Interface chemistry of a minibinder designed against an archaeal PemK/MazF toxin

The target was an archaeal PemK/MazF family toxin from a type II toxin-antitoxin system. Its site combined an N-terminal loop, a glycine-containing strand bordered by nonpolar side chains, and several acidic residues.

Target sequence: MADEPAFERGHVIWHDGLFKTTARPWFVLSDDGHPFHGEEYLVAGVTTTQRPDAIELSETGWVVGGLPEPSYVSPWFVTTLKHADIDQGIGMVTDDLSATVCETVRTYLS

Starting sequence of the 75-residue minibinder: MDEEFLRSLIRIAKRNGIKEATIRRIEGGYEQSIPVTIKGLNFTKKVPASEEDFEKVYEAEKKELEKNGIKLVLR

Backbone model:
Amino acid sequence: MADEPAFERGHVIWHDGLFKTTARPWFVLSDDGHPFHGEEYLVAGVTTTQRPDAIELSETGWVVGGLPEPSYVSPWFVTTLKHADIDQGIGMVTDDLSATVCETVRTYLS
Amino acid sequence: MDEEFLRSLIRIAKRNGIKEATIRRIEGGYEQSIPVTIKGLNFTKKVPASEEDFEKVYEAEKKELEKNGIKLVLR
């Protein structure tokens, strides 16, 4: 069987979760430096609720794909997702936007 | 030329052993792609450009892709 390619930092994916209310897009934070890259990813949640310090996935921020409604990354809402549990790839954003998201997550950790 | 997309294309192609990218003239611009799909996400993008600009785009992309071991195929 051919292996499916890995997601990269700056990709946005969909995960249904266990309940309808937990289904949401997620922003991929990790890259090939992750020890299980291609099998697992560090991700940040994406919502349609604008909150202070959330990072807008602006129209010009998308390189490929997009979301149907204005959407925001919650850089405090970080978890791990398995590749096998990701339901769909949605798109990817610019390197500058990715850097902003990742830098913001970093500030919560140090 | 869409530098952001080309850079991402190159990154993904190299990590997946893809040695070929495709560019095709379309109405109002061109379509740029590589043969990679990840959970339904494909890497094909339609980029606005004039016919005059296409020749410049093709040559610039070909040069950049060749630096990275990727052949640009004109369709």

All structures and binding changes described here were computed from predicted interfaces, and none was measured. Initially, the binder's first helix met target Val63, Val64 and Met92 and formed salt bridges with Glu8, Asp32 and Asp95. A binder loop spanning Val36 to Phe43 lay against the target's N-terminal loop and the strand around Gly89.

The mutant E4L/F5V altered the first helix, where Glu4 touched target Thr94 and hydrogen-bonded to the Asp95 backbone, and Phe5 covered target Val63, Val64 and Met92. The complex was predicted to bind far less tightly than that of the starting design, which remained the parent sequence. Leu4 lay against target Asp96, and Val5 reached only Val63. Lost hydrogen bonding and nonpolar coverage probably outweighed any relief of charge repulsion near target Asp95.

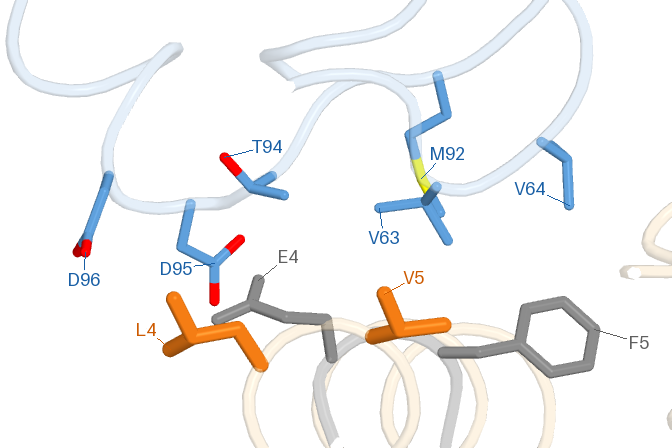
E4L/F5V near target Val63, Val64, Met92 and Asp95, with old side chains in gray, new ones in orange and target residues in blue. Only one of the repeated predictions is pictured each time, with dashes for its possible hydrogen bonds; only those that persist from model to model count as bonds in the text.

In R15K/F43Y, the edits replaced a helical arginine paired with target Glu8 and Asp32, and a loop phenylalanine resting on target His11 and Met92. Predicted binding was better, and this mutant became the parent sequence. Lys15 still touched Glu8 and kept the salt bridge to Asp32, while Tyr43 settled against target Val64. Lysine preserved a charge suited to the acidic patch and tyrosine preserved an aromatic ring, but the contacts did not clearly explain the gain.

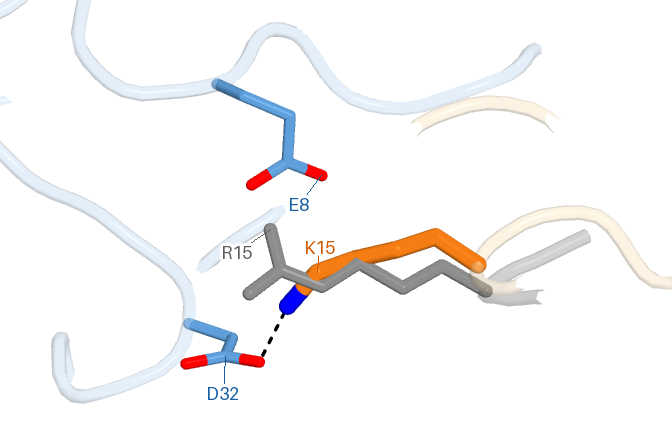
R15K beside target Glu8 and Asp32.

L41F/A49L enlarged loop residue Leu41, which lay over target Gly89, Ile90 and Gly91, and Ala49, which had no persistent target contact. The pair greatly hindered predicted binding and was discarded. No reliable binding geometry emerged, so poor accommodation of the ring could not be distinguished from a disturbance within the binder.

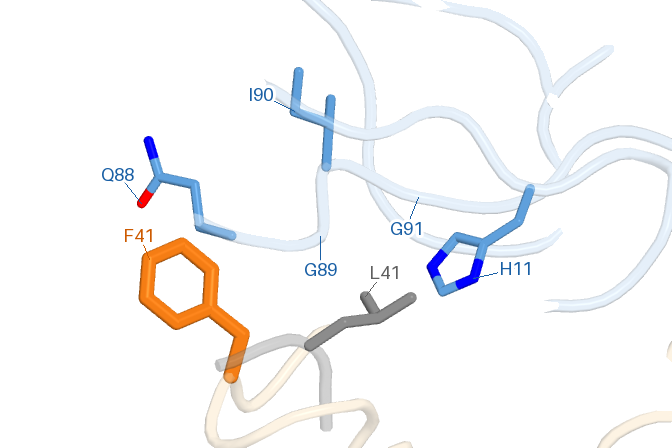
L41F near target His11 and the strand from Gln88 to Gly91.

V36I/L41F/D53N combined the same phenylalanine with edits at Val36, which touched target Pro5, and Asp53, outside the interface in the binder's second helix. This complex was predicted to be much weaker than that of the parent sequence. Ile36 left Pro5 and only grazed target Met92, while Phe41 lay against target Phe7 and Asp87 to Gly89. The loop appeared to have slipped from its earlier position.

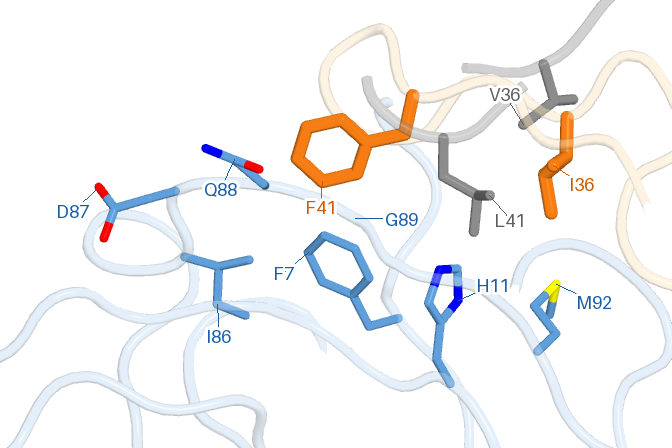
L41F and V36I with target Phe7, Asp87, Gln88, Gly89 and Met92.

The mutant E4V/K39L/Y43F changed Glu4, beside target Thr94, Tyr43, on target Val64, and the loop residue Lys39. This lysine lay among target Glu4, Phe7, His83, Ile86 and Gln88, hydrogen-bonding to the His83 and Ile86 backbones while its own backbone bonded to target Glu4 and Gly89. Modelled binding was far worse than that of the parent sequence, and the binder could not be placed reliably. Leucine lacks the amino group that lysine offers to backbone carbonyls, which may have contributed.

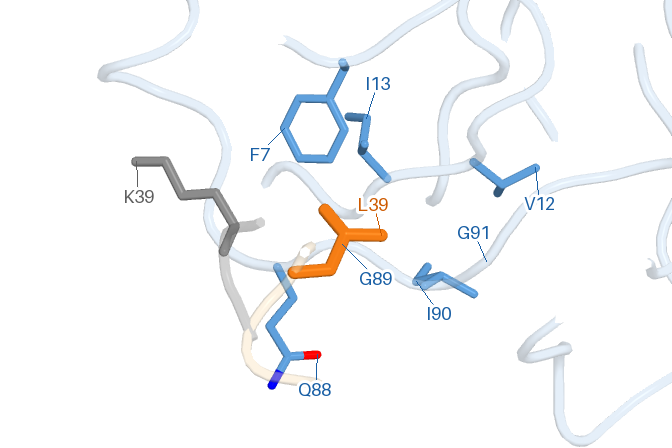
K39L laid onto the parent's pose, near target Phe7, Gln88 and Gly89.

F5M/I12K/K39T replaced Phe5, then on target Val64, and Ile12, against target Glu8, along with Lys39 and its bonds to the target backbone. These edits were predicted to hinder binding severely, leaving no well-defined complex. Threonine can donate a hydrogen bond but was probably too short to reach the lysine's partners, although the helix edits may also have mattered.

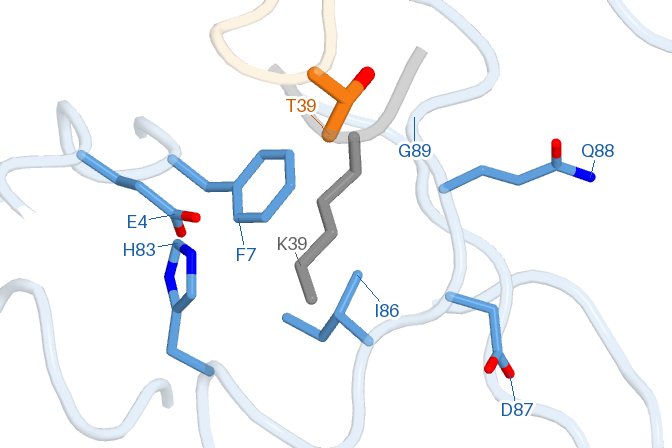
K39T among target Phe7, His83, Ile86 and Gln88.

N16D/V36A/I38M altered binder residues gathered around target Pro5, with Ile38 also touching target Phe7. The mutant was expected to bind far less tightly than the parent sequence. Its placement was uncertain even with Lys39 intact. Looser packing around the proline, or an added negative charge near the target's acidic N-terminal region, could have been responsible.

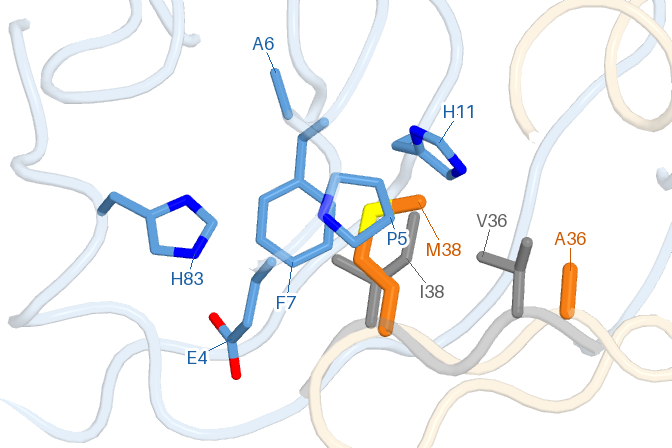
I38M and V36A beside target Glu4, Pro5, Ala6 and Phe7.

I38M/K39A/L41I fell entirely within the binder loop, where Ile38 met target Pro5 and Phe7, Lys39 reached His83 and Ile86, and Leu41 covered Gly89 to Gly91. Computed binding was much worse than that of the parent sequence, with no dependable arrangement of the chains. Removing the lysine side chain while reshaping nearby nonpolar residues probably deprived the loop of its anchorage.

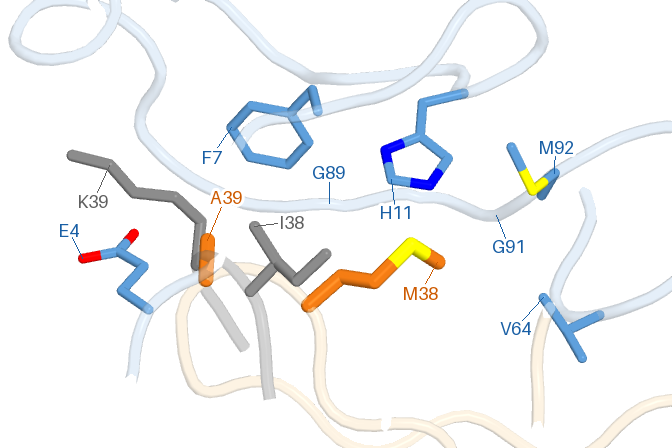
K39A and I38M with target Glu4, Phe7, His11 and Gly89.

V36I/L41F changed the residues on target Pro5 and Gly89 to Gly91, this time leaving binder Asp53 in place. The pair hindered predicted binding and was not retained. Ile36 stayed on Pro5, and Phe41 added target His11 and Val64 to its strand contacts, so the contacts did not explain the loss. The penalty was smaller than with D53N included, suggesting that Asp53 mattered indirectly in this background.

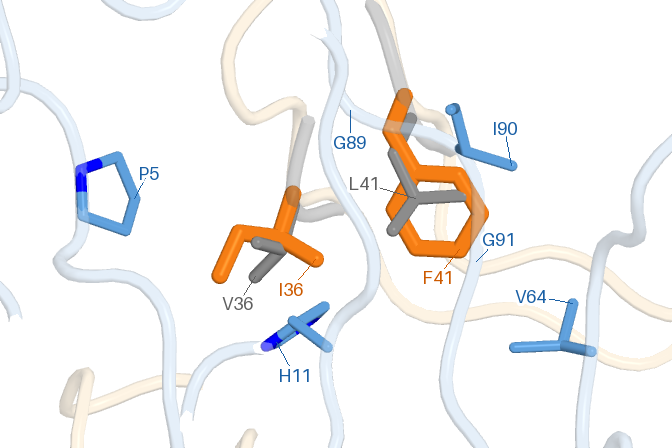
L41F and V36I with target Pro5, His11, Val64 and Gly89 to Gly91.

T37A/L41A shortened Thr37, which brushed target Glu4 and Pro5, and Leu41 on the target strand. The modelled complex bound far less tightly than that of the parent sequence. Ala41 reached only target Gly89, and the binder shifted, losing helix contacts with target Val64, Glu8 and Pro5. Because glycines offer no side chains, the binder probably had to supply the bulk at this spot.

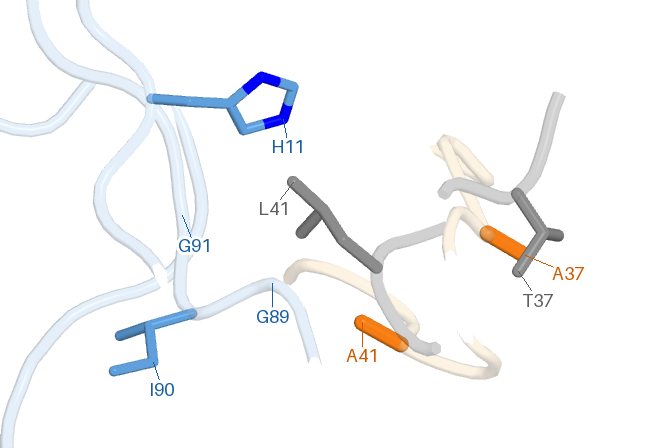
L41A and T37A with target His11, Gly89, Ile90 and Gly91.

E4T/R7Y/K39L replaced Glu4 beside target Thr94, Arg7 in its salt bridge with target Asp95, and Lys39 against target His83 and Ile86. Predicted binding was far worse than that of the parent sequence, and no trustworthy pose was found. This was consistent with a need for the lysine's hydrogen bonds, although removal of the arginine offered another explanation.

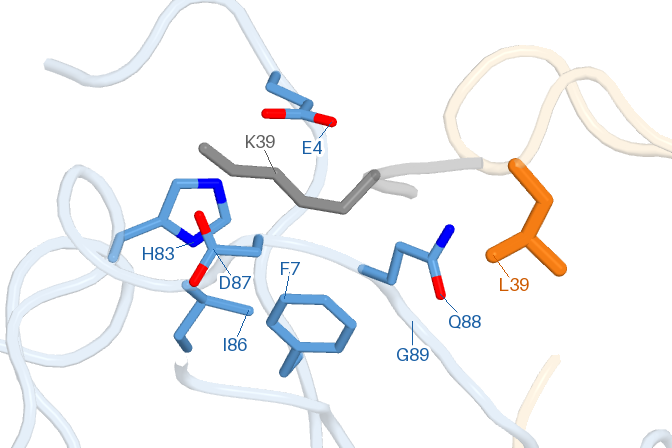
K39L laid onto the parent's pose, among target Phe7, His83, Ile86 and Gln88.

S8V/L41F paired an edit at helical Ser8, in marginal contact with target Val63 and Met92, with replacement of the leucine over target Gly89 to Gly91. Together they helped predicted binding, and the mutant became the parent sequence. Val8 nestled against Val63 and Met92, Phe41 covered the strand plus target His11 and Val64, and binder Tyr43 moved from Val64 to His11. Valine plausibly suited the nonpolar patch better than serine. Since earlier L41F mutants had fared poorly, the ring's value seemed to depend on the accompanying edits.

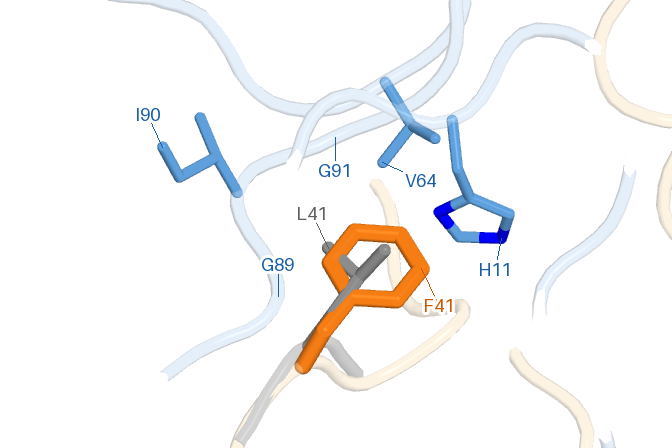
L41F against target His11, Val64, Gly89, Ile90 and Gly91.

F5L/F41I exchanged aromatic for aliphatic side chains at Phe5, on target Val63 and Val64, and Phe41, on target His11, Val64 and the strand. This mutant was predicted to bind much less tightly than the new parent sequence, and its position could not be established. Smaller, branched side chains may have covered these surfaces less well than flat rings.

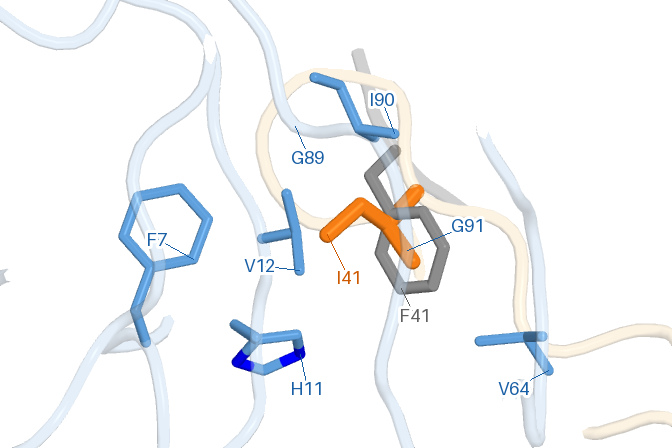
F41I near target His11, Val64 and Gly89 to Gly91.

F5H/Y43F changed the ring on target Val63 and Val64 and removed the Tyr43 hydroxyl, which hydrogen-bonded to target His11. Modelled binding was far worse than that of the parent sequence. His5 kept Val63 and bonded to the target Thr60 backbone but lost Val64, while Phe43 touched target His11, Val64 and Met92. Binder Phe41 also lost contact with His11. A polar ring on the valine patch and the missing hydroxyl were both plausible costs.

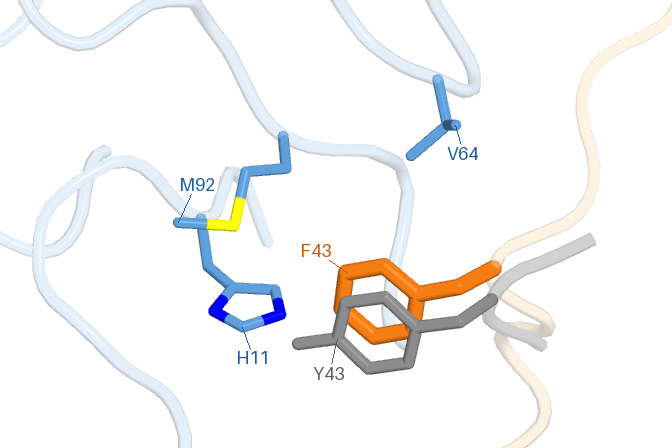
Y43F beside target His11, Val64 and Met92.

N16V/K39M replaced Asn16, beside target Pro5, and the lysine bonded to target His83 and Ile86. The edits strongly hindered computed binding and left the complex poorly defined. Methionine approximates lysine's long, flexible shape without its charged tip, which suggested that shape alone was insufficient, though N16V could have shared responsibility.

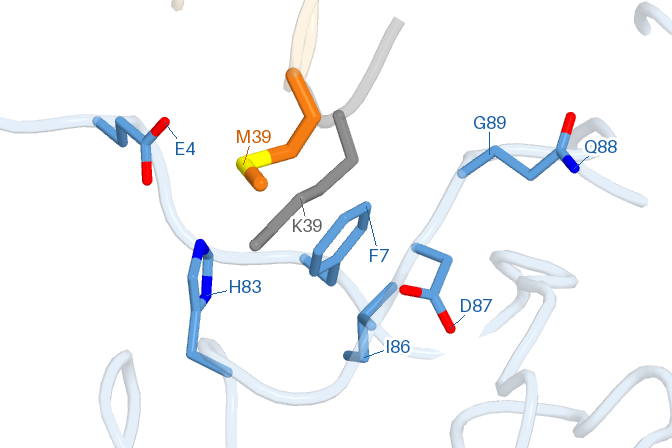
K39M among target Phe7, His83, Ile86 and Gln88.

K39N/F41K/K45W altered that same lysine, the phenylalanine over the target strand, and Lys45, which hydrogen-bonded from the binder's third strand to the target Val63 backbone. The predicted complex was far weaker than that of the parent sequence and had no reliable geometry. Likely costs included asparagine's short reach, a charge on a largely nonpolar surface, and loss of the Lys45 bond.

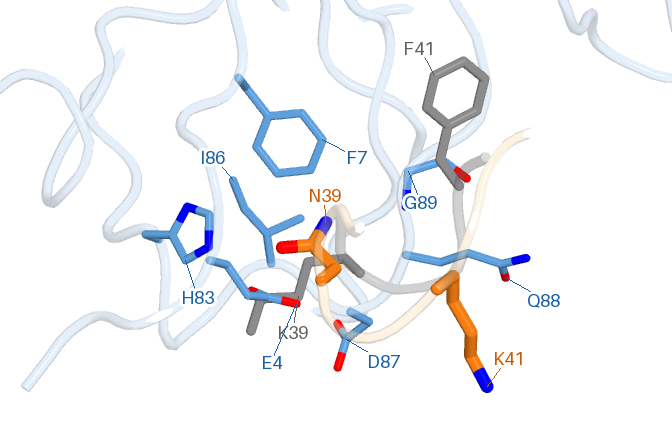
K39N and F41K laid onto the parent's pose, near target Phe7, His83, Ile86 and Gly89.

F5M/T37A/F41L changed Phe5 on the target valines, Thr37 at the edge of target Pro5, and Phe41 on target His11, Val64 and the strand. Binding was expected to be much worse than that of the parent sequence. Met5 touched only target Val63, Ala37 still skimmed Pro5, and Leu41 covered only Gly89 to Gly91. The withdrawal of both Met5 and Leu41 from Val64 again suggested a benefit from aromatic coverage in this background.

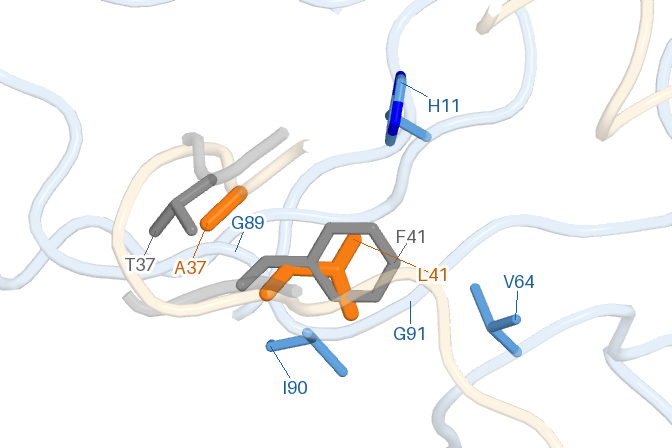
F41L and T37A with target His11, Val64 and Gly89 to Gly91.

I12A/T22V/V36I changed Ile12, which grazed target Glu8, Thr22, outside the interface in the binder's first strand, and Val36 on target Pro5. The combination helped predicted binding and was kept. Ile36 remained on Pro5, while neither Ala12 nor Val22 made lasting target contact. Binder Lys45 regained packing against target Val63, but other contacts lapsed, including the hydrogen bond from Tyr43 to target His11, which thus appeared dispensable. The contacts did not account for the gain, which may have arisen within the binder's fold.

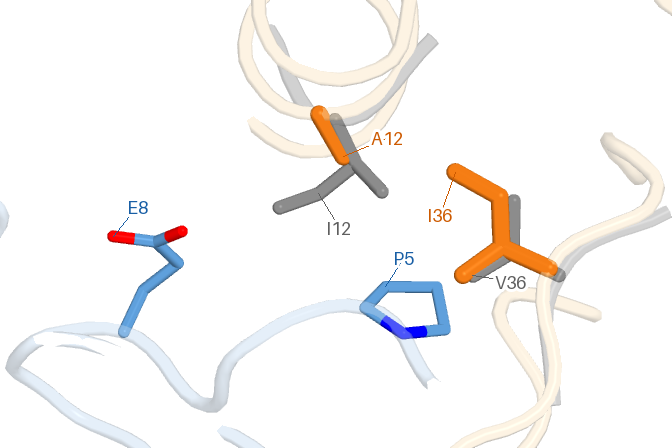
V36I and I12A with target Pro5 and Glu8.

This mutant was the best design overall. It carried S8V/I12A/R15K/T22V/V36I/L41F/F43Y, had a confidently modelled interface, and was predicted to bind far better than the starting design.

Final sequence: MDEEFLRVLIRAAKKNGIKEAVIRRIEGGYEQSIPITIKGFNYTKKVPASEEDFEKVYEAEKKELEKNGIKLVLR

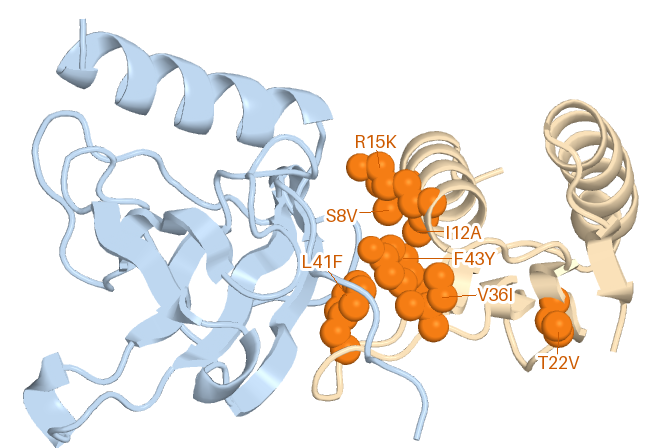
The whole final complex, with the target in pale blue, the binder in pale orange and side chains that differ from the start as orange spheres.

Although edits always came in groups, making individual roles inferential, the predictions favored a binder anchored through its loop. Lys39 supplied a long side chain with an amino group for the backbones of target His83 and Ile86, and every mutant lacking it lost a defined pose. Around it, the favored design placed branched nonpolar residues at binder positions 36 and 38 against target Pro5, a tyrosine at 43 beside target His11, and a large nonpolar residue at 41 over the target glycines, with phenylalanine favored only alongside Val8.

On the helix, the predictions favored Phe5 and a small nonpolar residue at position 8 over target Val63, Val64 and Met92. Positive charges at binder positions 11 and 15 faced target Asp95, Glu8 and Asp32, while binder Glu4 and Lys45 bonded to the target backbone. The predictions disfavored combinations that replaced Lys39 or Phe5, put a small, beta-branched or charged residue at position 41, or remodelled the whole cluster around target Pro5 at once.